Side-chain replacements in a minibinder against a sigma-70 family protein

The target is a sigma-70 family RNA polymerase sigma factor from Megamonas funiformis.

Target sequence: IMNIKQPLLKDIIKKSLKGDINAQKCLIKRFNAKLWKLSYQIDRENAEDIYQDLLLFLFELLLKISLDKFTEGGLINYINTSLNHEMIHIRKRIYTKNKNEISLLDKELIVENQYQKIEESLFLKSIKSYLKKDEWELLIALEVLNISVVKLSEIYNVSVQAIYQKKKRIQHKIKTIYLS

Starting binder sequence: MPKFNREELMDDLYPNAPHFAAFVKNNRSKFTADEIKGFKAAYRAWRKNFRKRDLAGAAEAMVRYLDSLPEEKKNTLVKPHYEMFKALYAQASQ

Modelled complex:
């Protein structure tokens, strides 16, 4: 096959933002597997709505950045990293909404397992001030949002080992706080 | 199976509303508060109709919103989006 000059991602984005439908299809096809993967990981039951939310986020992101400041690889990495961070943001919103709905049910139907959830929230609040922002965010992602170490390594663009070691340091820090 | 057809449909149709939503948000200062409120309602209606696979209804929600805008905005600010949603509505209504 001849070496056909492939369109740059920058050029596809510029055309997409101007409303070129074929460029929009090309842009979306480039990221579509990730967009759907994240959508189902965020909320399987409402994945189509989440997919539209991620598309909206993608177009907002692209409208605001200075494309000329990126290499092609840097642009791909920036977009992927930004989508990963938006997934965490959306999952946090869903978690907060679901927690509030459970709290309303507690006022009408009191059950023993609701006291366990309250105790977990108080525990998390009690240790928040002892952790750096990034440590707190990793703890929430792992233990509350149930995001796997493998996914977090992809999100933060680090090795699985690096995430695991940070998890160990956080666990050690927590033990030190409560054993003293 | 619906996921495969859904992906093709998403490529052709889904970008239209999220792209317009991004445009509106990026140009918020060019819309009144009532126009933003109307857009949010239209976008919610788009999602509801798209979930039901009522593509004509989804496109109509956006066309009705765009019809409600002042003629100046219809003919300049949002003209490409307006013409696109009208074409989509015509196609989906066949």

All structures and binding effects described here are computed predictions, not measurements.

1. P18A is predicted to bind far more weakly than the template, meaning the best design so far, here the starting sequence. Pro18 in the binder's first helix rests against target Leu55 and Leu56. With alanine, the binder has no reliable placement, perhaps because a methyl group covers these leucines less well than the proline ring.

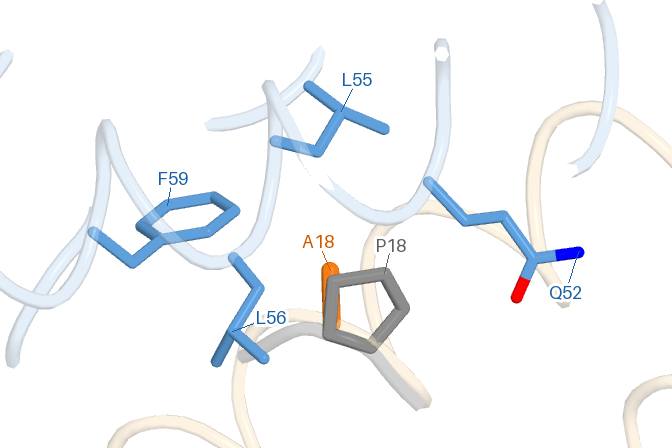
P18A overlaid on the template's pose near target Gln52, Leu55, Leu56 and Phe59, with the old side chain gray, the new one orange and target residues blue. In every panel, a dashed line is a polar contact in that particular model; the discussion ignores those that don't recur across predictions.

2. In this binder, N16F/R51Y sharply reduces predicted binding. Binder Asn16 only grazes target Ile21 and Gln24, while Arg51 in the second helix forms a salt bridge with target Asp49. The variant's contacts are uncertain. Losing the charge pair may hurt, but so may the added bulk at position 16.

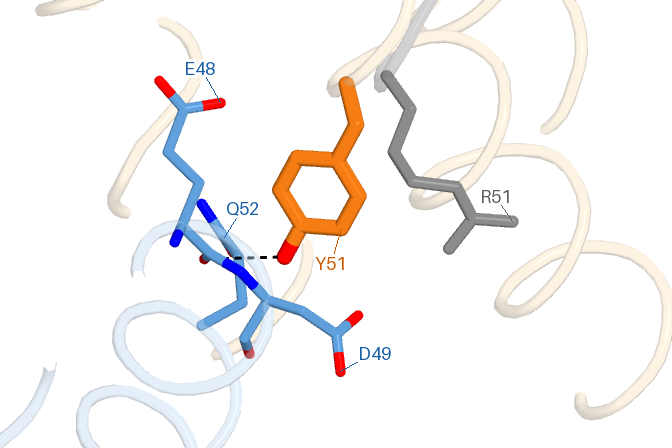
R51Y beside target Glu48, Asp49 and Gln52.

3. Predicted affinity for the D12I variant goes up substantially. Asp12 in the first helix pairs with target Lys25, whereas isoleucine lies against target Ile21. The binder also shifts: its His19 reaches target Leu17, its Arg47 adds contacts with target Asp49 and Gln52, and its Arg6 leaves target Glu48. Nonpolar burial and the new fit plausibly outweigh the lost salt bridges. This design becomes the template.

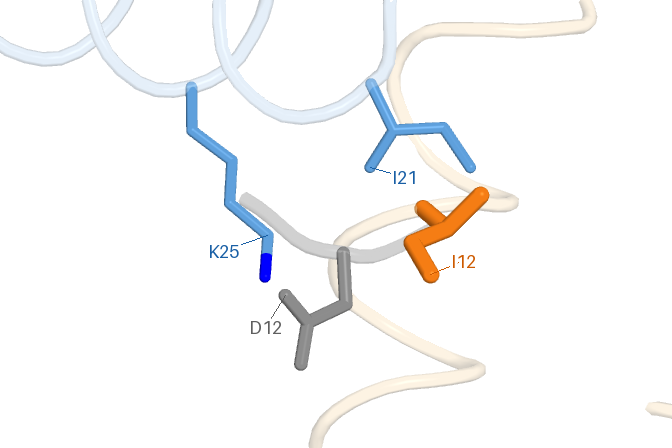
D12I with target Ile21 and Lys25.

4. The modelled consequence of Y14R is greatly weakened binding. Tyr14 in the first helix touches target Trp36, Tyr51 and Gln52 and hydrogen-bonds to the backbone of target Glu48. Arginine yields no convincing complex, suggesting that this template leans on the tyrosine's contacts.

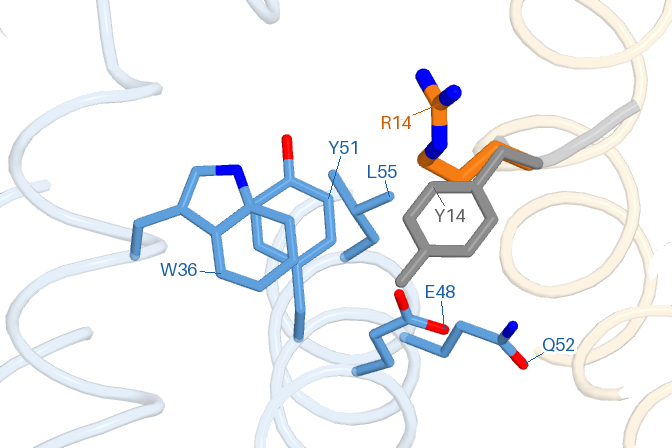
Y14R on the template's pose, among target Trp36, Glu48, Tyr51 and Gln52.

5. P18A, now alongside Ile12, strongly disfavors predicted binding to the target. Binder Pro18 nestles against target Gln52, Leu55 and Leu56, and alanine again leaves the docking uncertain. The gain at position 12 apparently cannot make up for the missing ring.

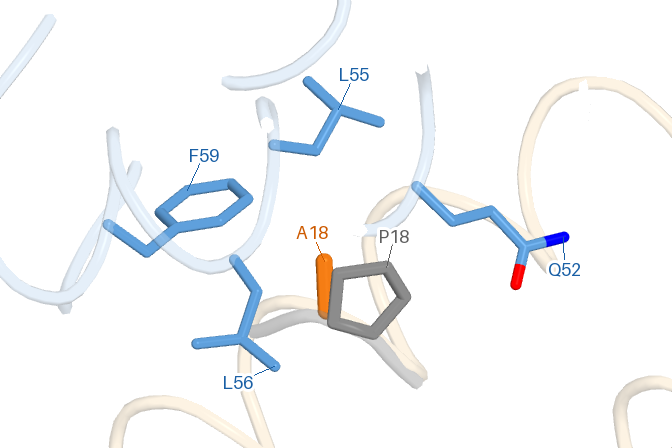
P18A on the template's pose, facing target Gln52, Leu55 and Leu56.

6. Variant H19R has far lower computed affinity than the template. His19 in the first helix contacts target Leu17 and Phe59, with hydrogen bonds to the Leu17 backbone and to target Gln24. No dependable arrangement emerges with arginine, whose long, charged chain may be a poor substitute for a ring on this partly nonpolar surface.

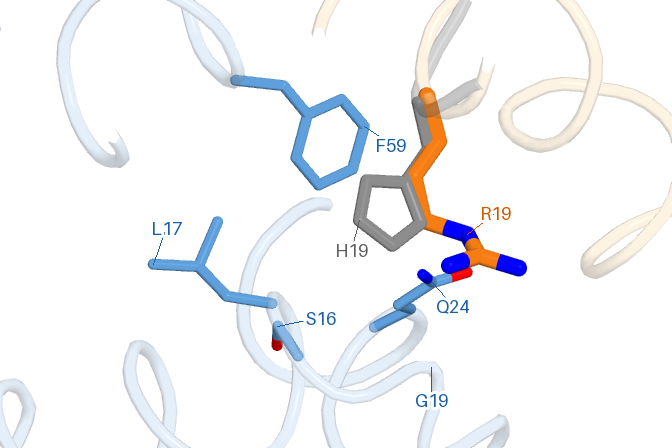
H19R on the template's pose, near target Leu17, Gln24 and Phe59.

7. Against the template, Y14F/A22I is predicted to be much weaker. Phenylalanine lacks the hydroxyl that lets binder Tyr14 bond to the target's Glu48 backbone, and isoleucine may crowd the spot where binder Ala22 meets target Phe59 and Glu60. Either could explain why the variant cannot be placed with confidence.

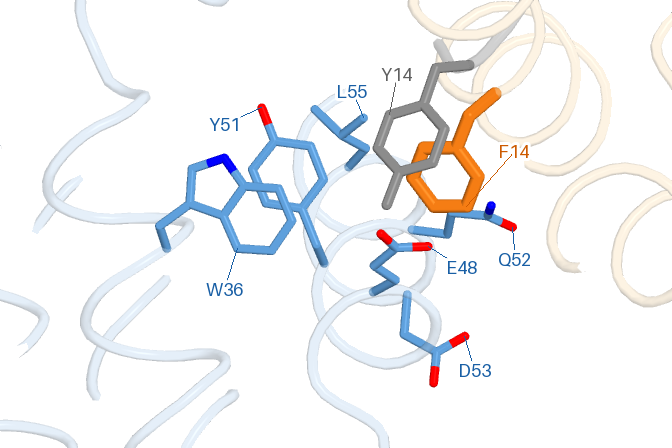
Y14F on the template's pose, with target Trp36, Glu48, Tyr51 and Gln52.

8. In this binder, F4Y cuts expected binding severely. Phe4, in a loop near the binder's N-terminus, sits against target Ile21. The variant's geometry is unresolved, but tyrosine's extra hydroxyl may be costly to bury beside a hydrocarbon side chain.

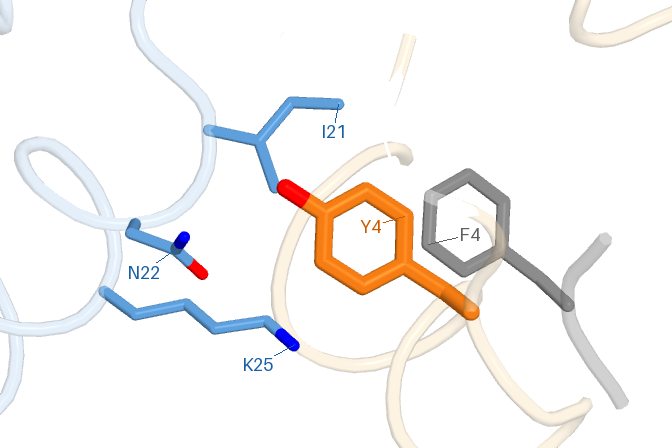
F4Y next to target Ile21, Asn22 and Lys25.

9. Predicted affinity for Y43F/F50L drops steeply. Tyr43 and Phe50 in the second helix merely brush target Gln52, yet the variant finds no clear binding position. The interface contacts do not explain this result.

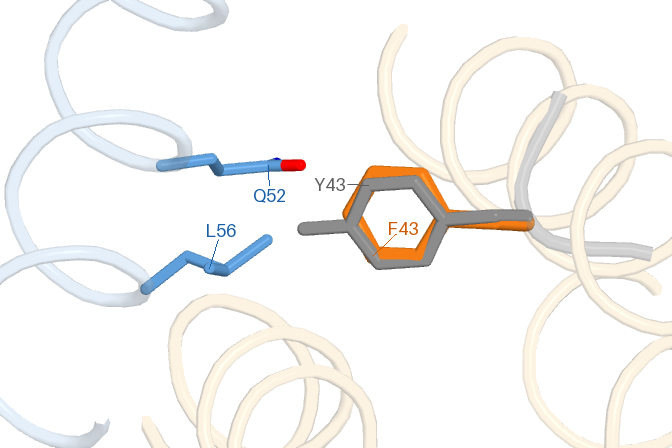
Y43F on the template's pose, near target Gln52 and Leu56.

10. The computed consequence of N26D/R47K is much weaker binding. Binder Asn26 lies against target Leu63. Arg47, in the second helix, forms a salt bridge with target Asp53 and hydrogen bonds to target Gln52 and the Asp49 backbone. The new complex is ill defined: lysine may be unable to sustain that network, or aspartate's charge may sit badly beside the leucine.

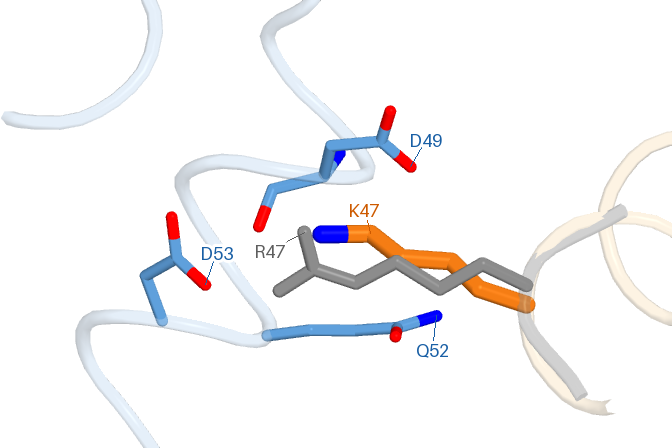
R47K on the template's pose, facing target Asp49, Gln52 and Asp53.

11. M84R, in the binder's fifth helix, heavily disfavors modelled binding. Met84 joins binder Phe4 and Ile12 around target Ile21. Arginine gives no trustworthy docking, probably because it brings a charge into this hydrophobic cluster.

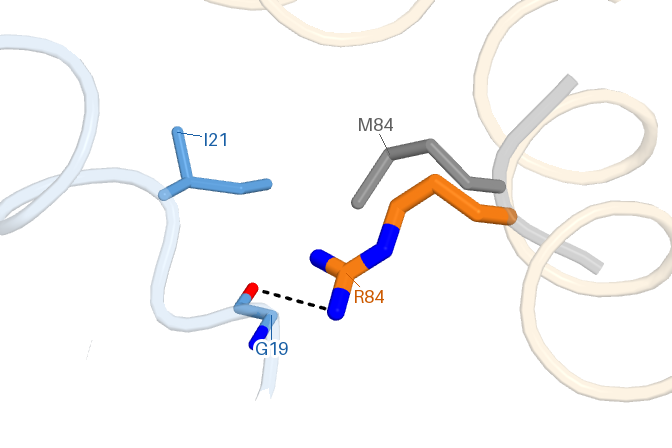
M84R beside target Gly19 and Ile21.

12. For H19E/R53V, expected affinity is far lower than the template's. Glutamate removes the binder ring that meets target Leu17 and Phe59, while valine cannot keep the salt bridge from binder loop residue Arg53 to target Glu48. The variant's placement is doubtful, and the two effects cannot be separated.

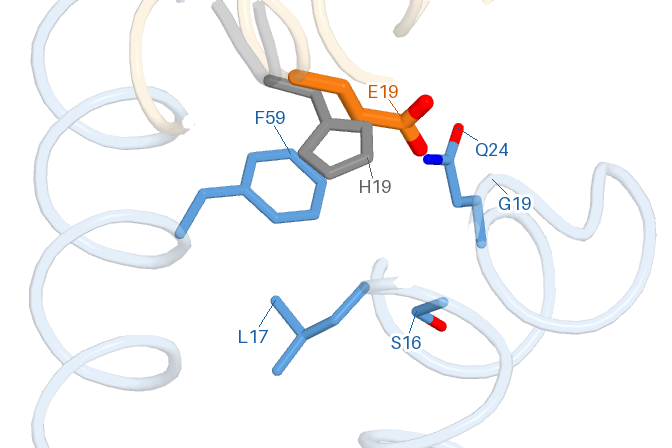
H19E on the template's pose, near target Leu17, Gln24 and Phe59.

13. M1S comes out weaker than the template in predicted binding. The binder's terminal methionine only skims target Ile21, and serine makes no lasting contact with the target. A little nonpolar cover may be lost, though so faint a contact is a thin explanation.

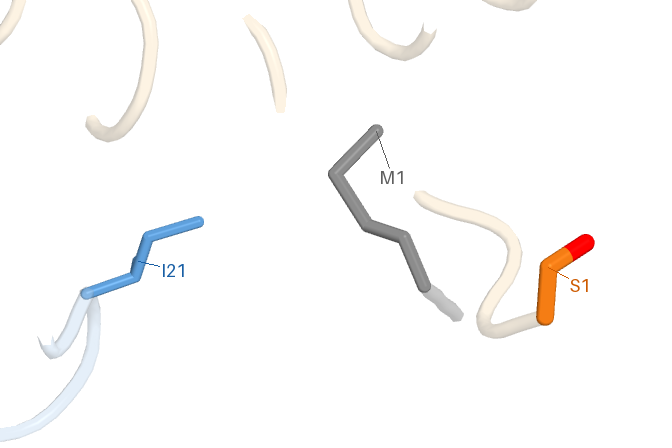
M1S with target Ile21.

14. In this binder, R47H greatly reduces computed binding. Binder Arg47 engages target Asp49, Gln52 and Asp53, whereas the histidine variant has no well-defined fit. Shorter and mostly neutral, histidine likely lacks both the reach and the charge for this acidic patch.

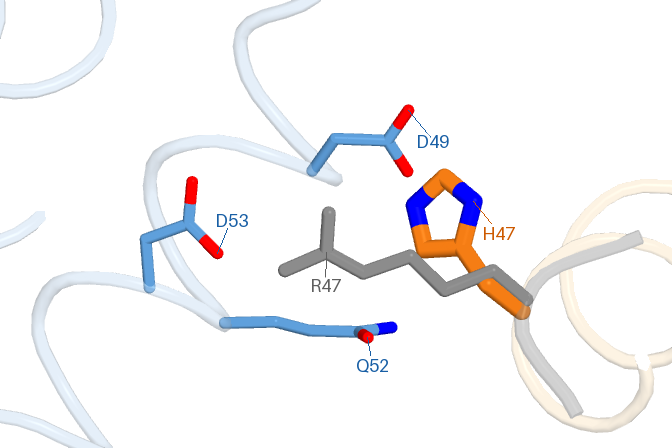
R47H on the template's pose, facing target Asp49, Gln52 and Asp53.

15. Predicted affinity for P15V/H19Y rises sharply. In the first helix, Val15 keeps proline's contact with target Ile28 and adds target Gln24 and Phe59. Binder Tyr19 retains histidine's contacts with target Leu17 and Phe59, including the backbone hydrogen bond. It gives up the bond to Gln24 but touches target Gly19 and bonds to its backbone. Elsewhere, binder Arg47 gains a salt bridge with target Asp49 and loses some contact with target Gln52. Fuller coverage around Phe59 may explain the gain, though neither replacement can be credited alone. Both enter the template.

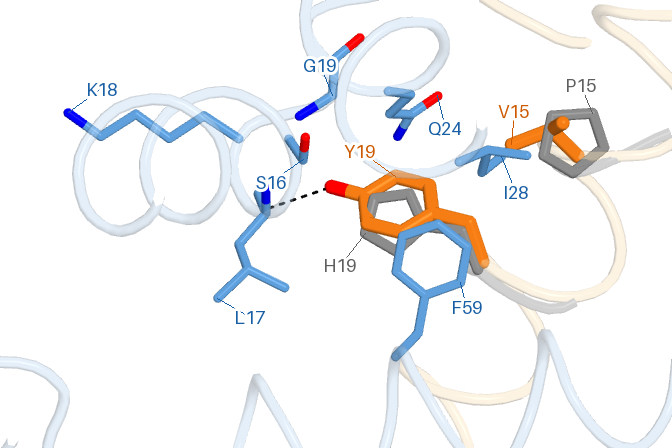
P15V/H19Y among target Leu17, Gly19, Gln24, Ile28 and Phe59.

16. The predicted consequence of Y14R on this template is strengthened binding. Binder Tyr14 touches target Glu48, Tyr51 and Gln52 and bonds to the Glu48 backbone. Arginine keeps only Tyr51, so the contacts do not account for the gain. The same replacement fares badly in design 4. Perhaps Val15 and Tyr19 now anchor the helix well enough to spare the ring, letting a positive charge complement the acidic surface nearby. Arg14 is carried forward.

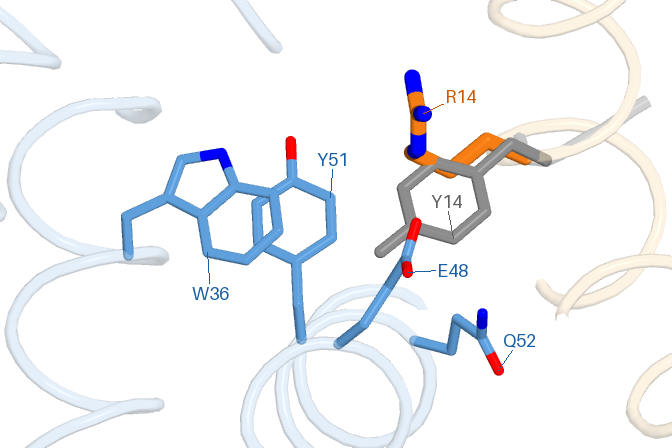
Y14R with target Trp36, Glu48, Tyr51 and Gln52.

17. Y19S strongly disfavors predicted binding to the target. Binder Tyr19 spans target Leu17, Gly19 and Phe59, and with serine the binder's position becomes uncertain. Serine also has a hydroxyl, but is probably too short to reach the target backbone or cover the nonpolar surface.

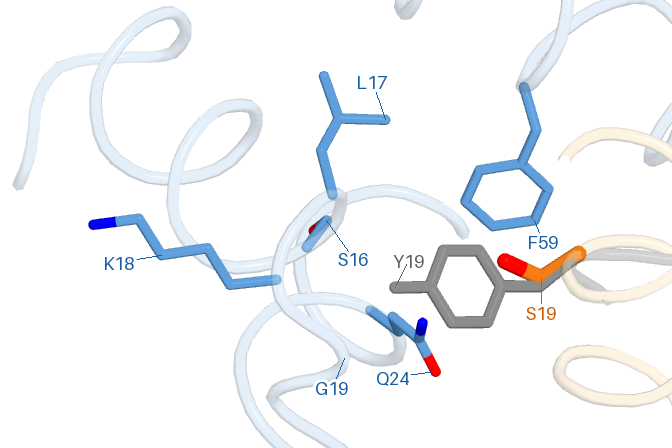
Y19S on the template's pose, near target Leu17, Gly19 and Phe59.

The best overall is design 16, carrying D12I/Y14R/P15V/H19Y. It is predicted to bind far better than the start, and its interface is modelled with confidence.

Final binder sequence: MPKFNREELMDILRVNAPYFAAFVKNNRSKFTADEIKGFKAAYRAWRKNFRKRDLAGAAEAMVRYLDSLPEEKKNTLVKPHYEMFKALYAQASQ

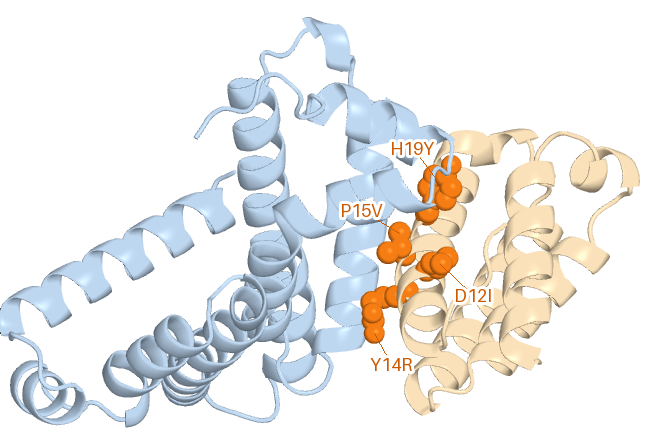
The whole final complex, with the target pale blue, the binder pale orange and side chains that differ from the start as orange spheres.

The predictions favor a binder whose first helix covers the target's nonpolar surface. That means a hydrophobic residue at position 12 against target Ile21, supported by binder Phe4 and Met84, and proline at 18 over target Leu55 and Leu56. Valine at 15 and tyrosine at 19 are favored as a pair, both meeting target Phe59 while the tyrosine bonds to the target backbone. Position 14 depends on context, with arginine preferred only once that pair is present.

Opposite the target's acidic Glu48, Asp49 and Asp53, the favored designs keep arginines at binder positions 47, 51 and 53, although only 47 is tested alone. The predictions argue against shrinking positions 18, 19 or 47, placing a charge at 19, or making the side chains around target Ile21 more polar.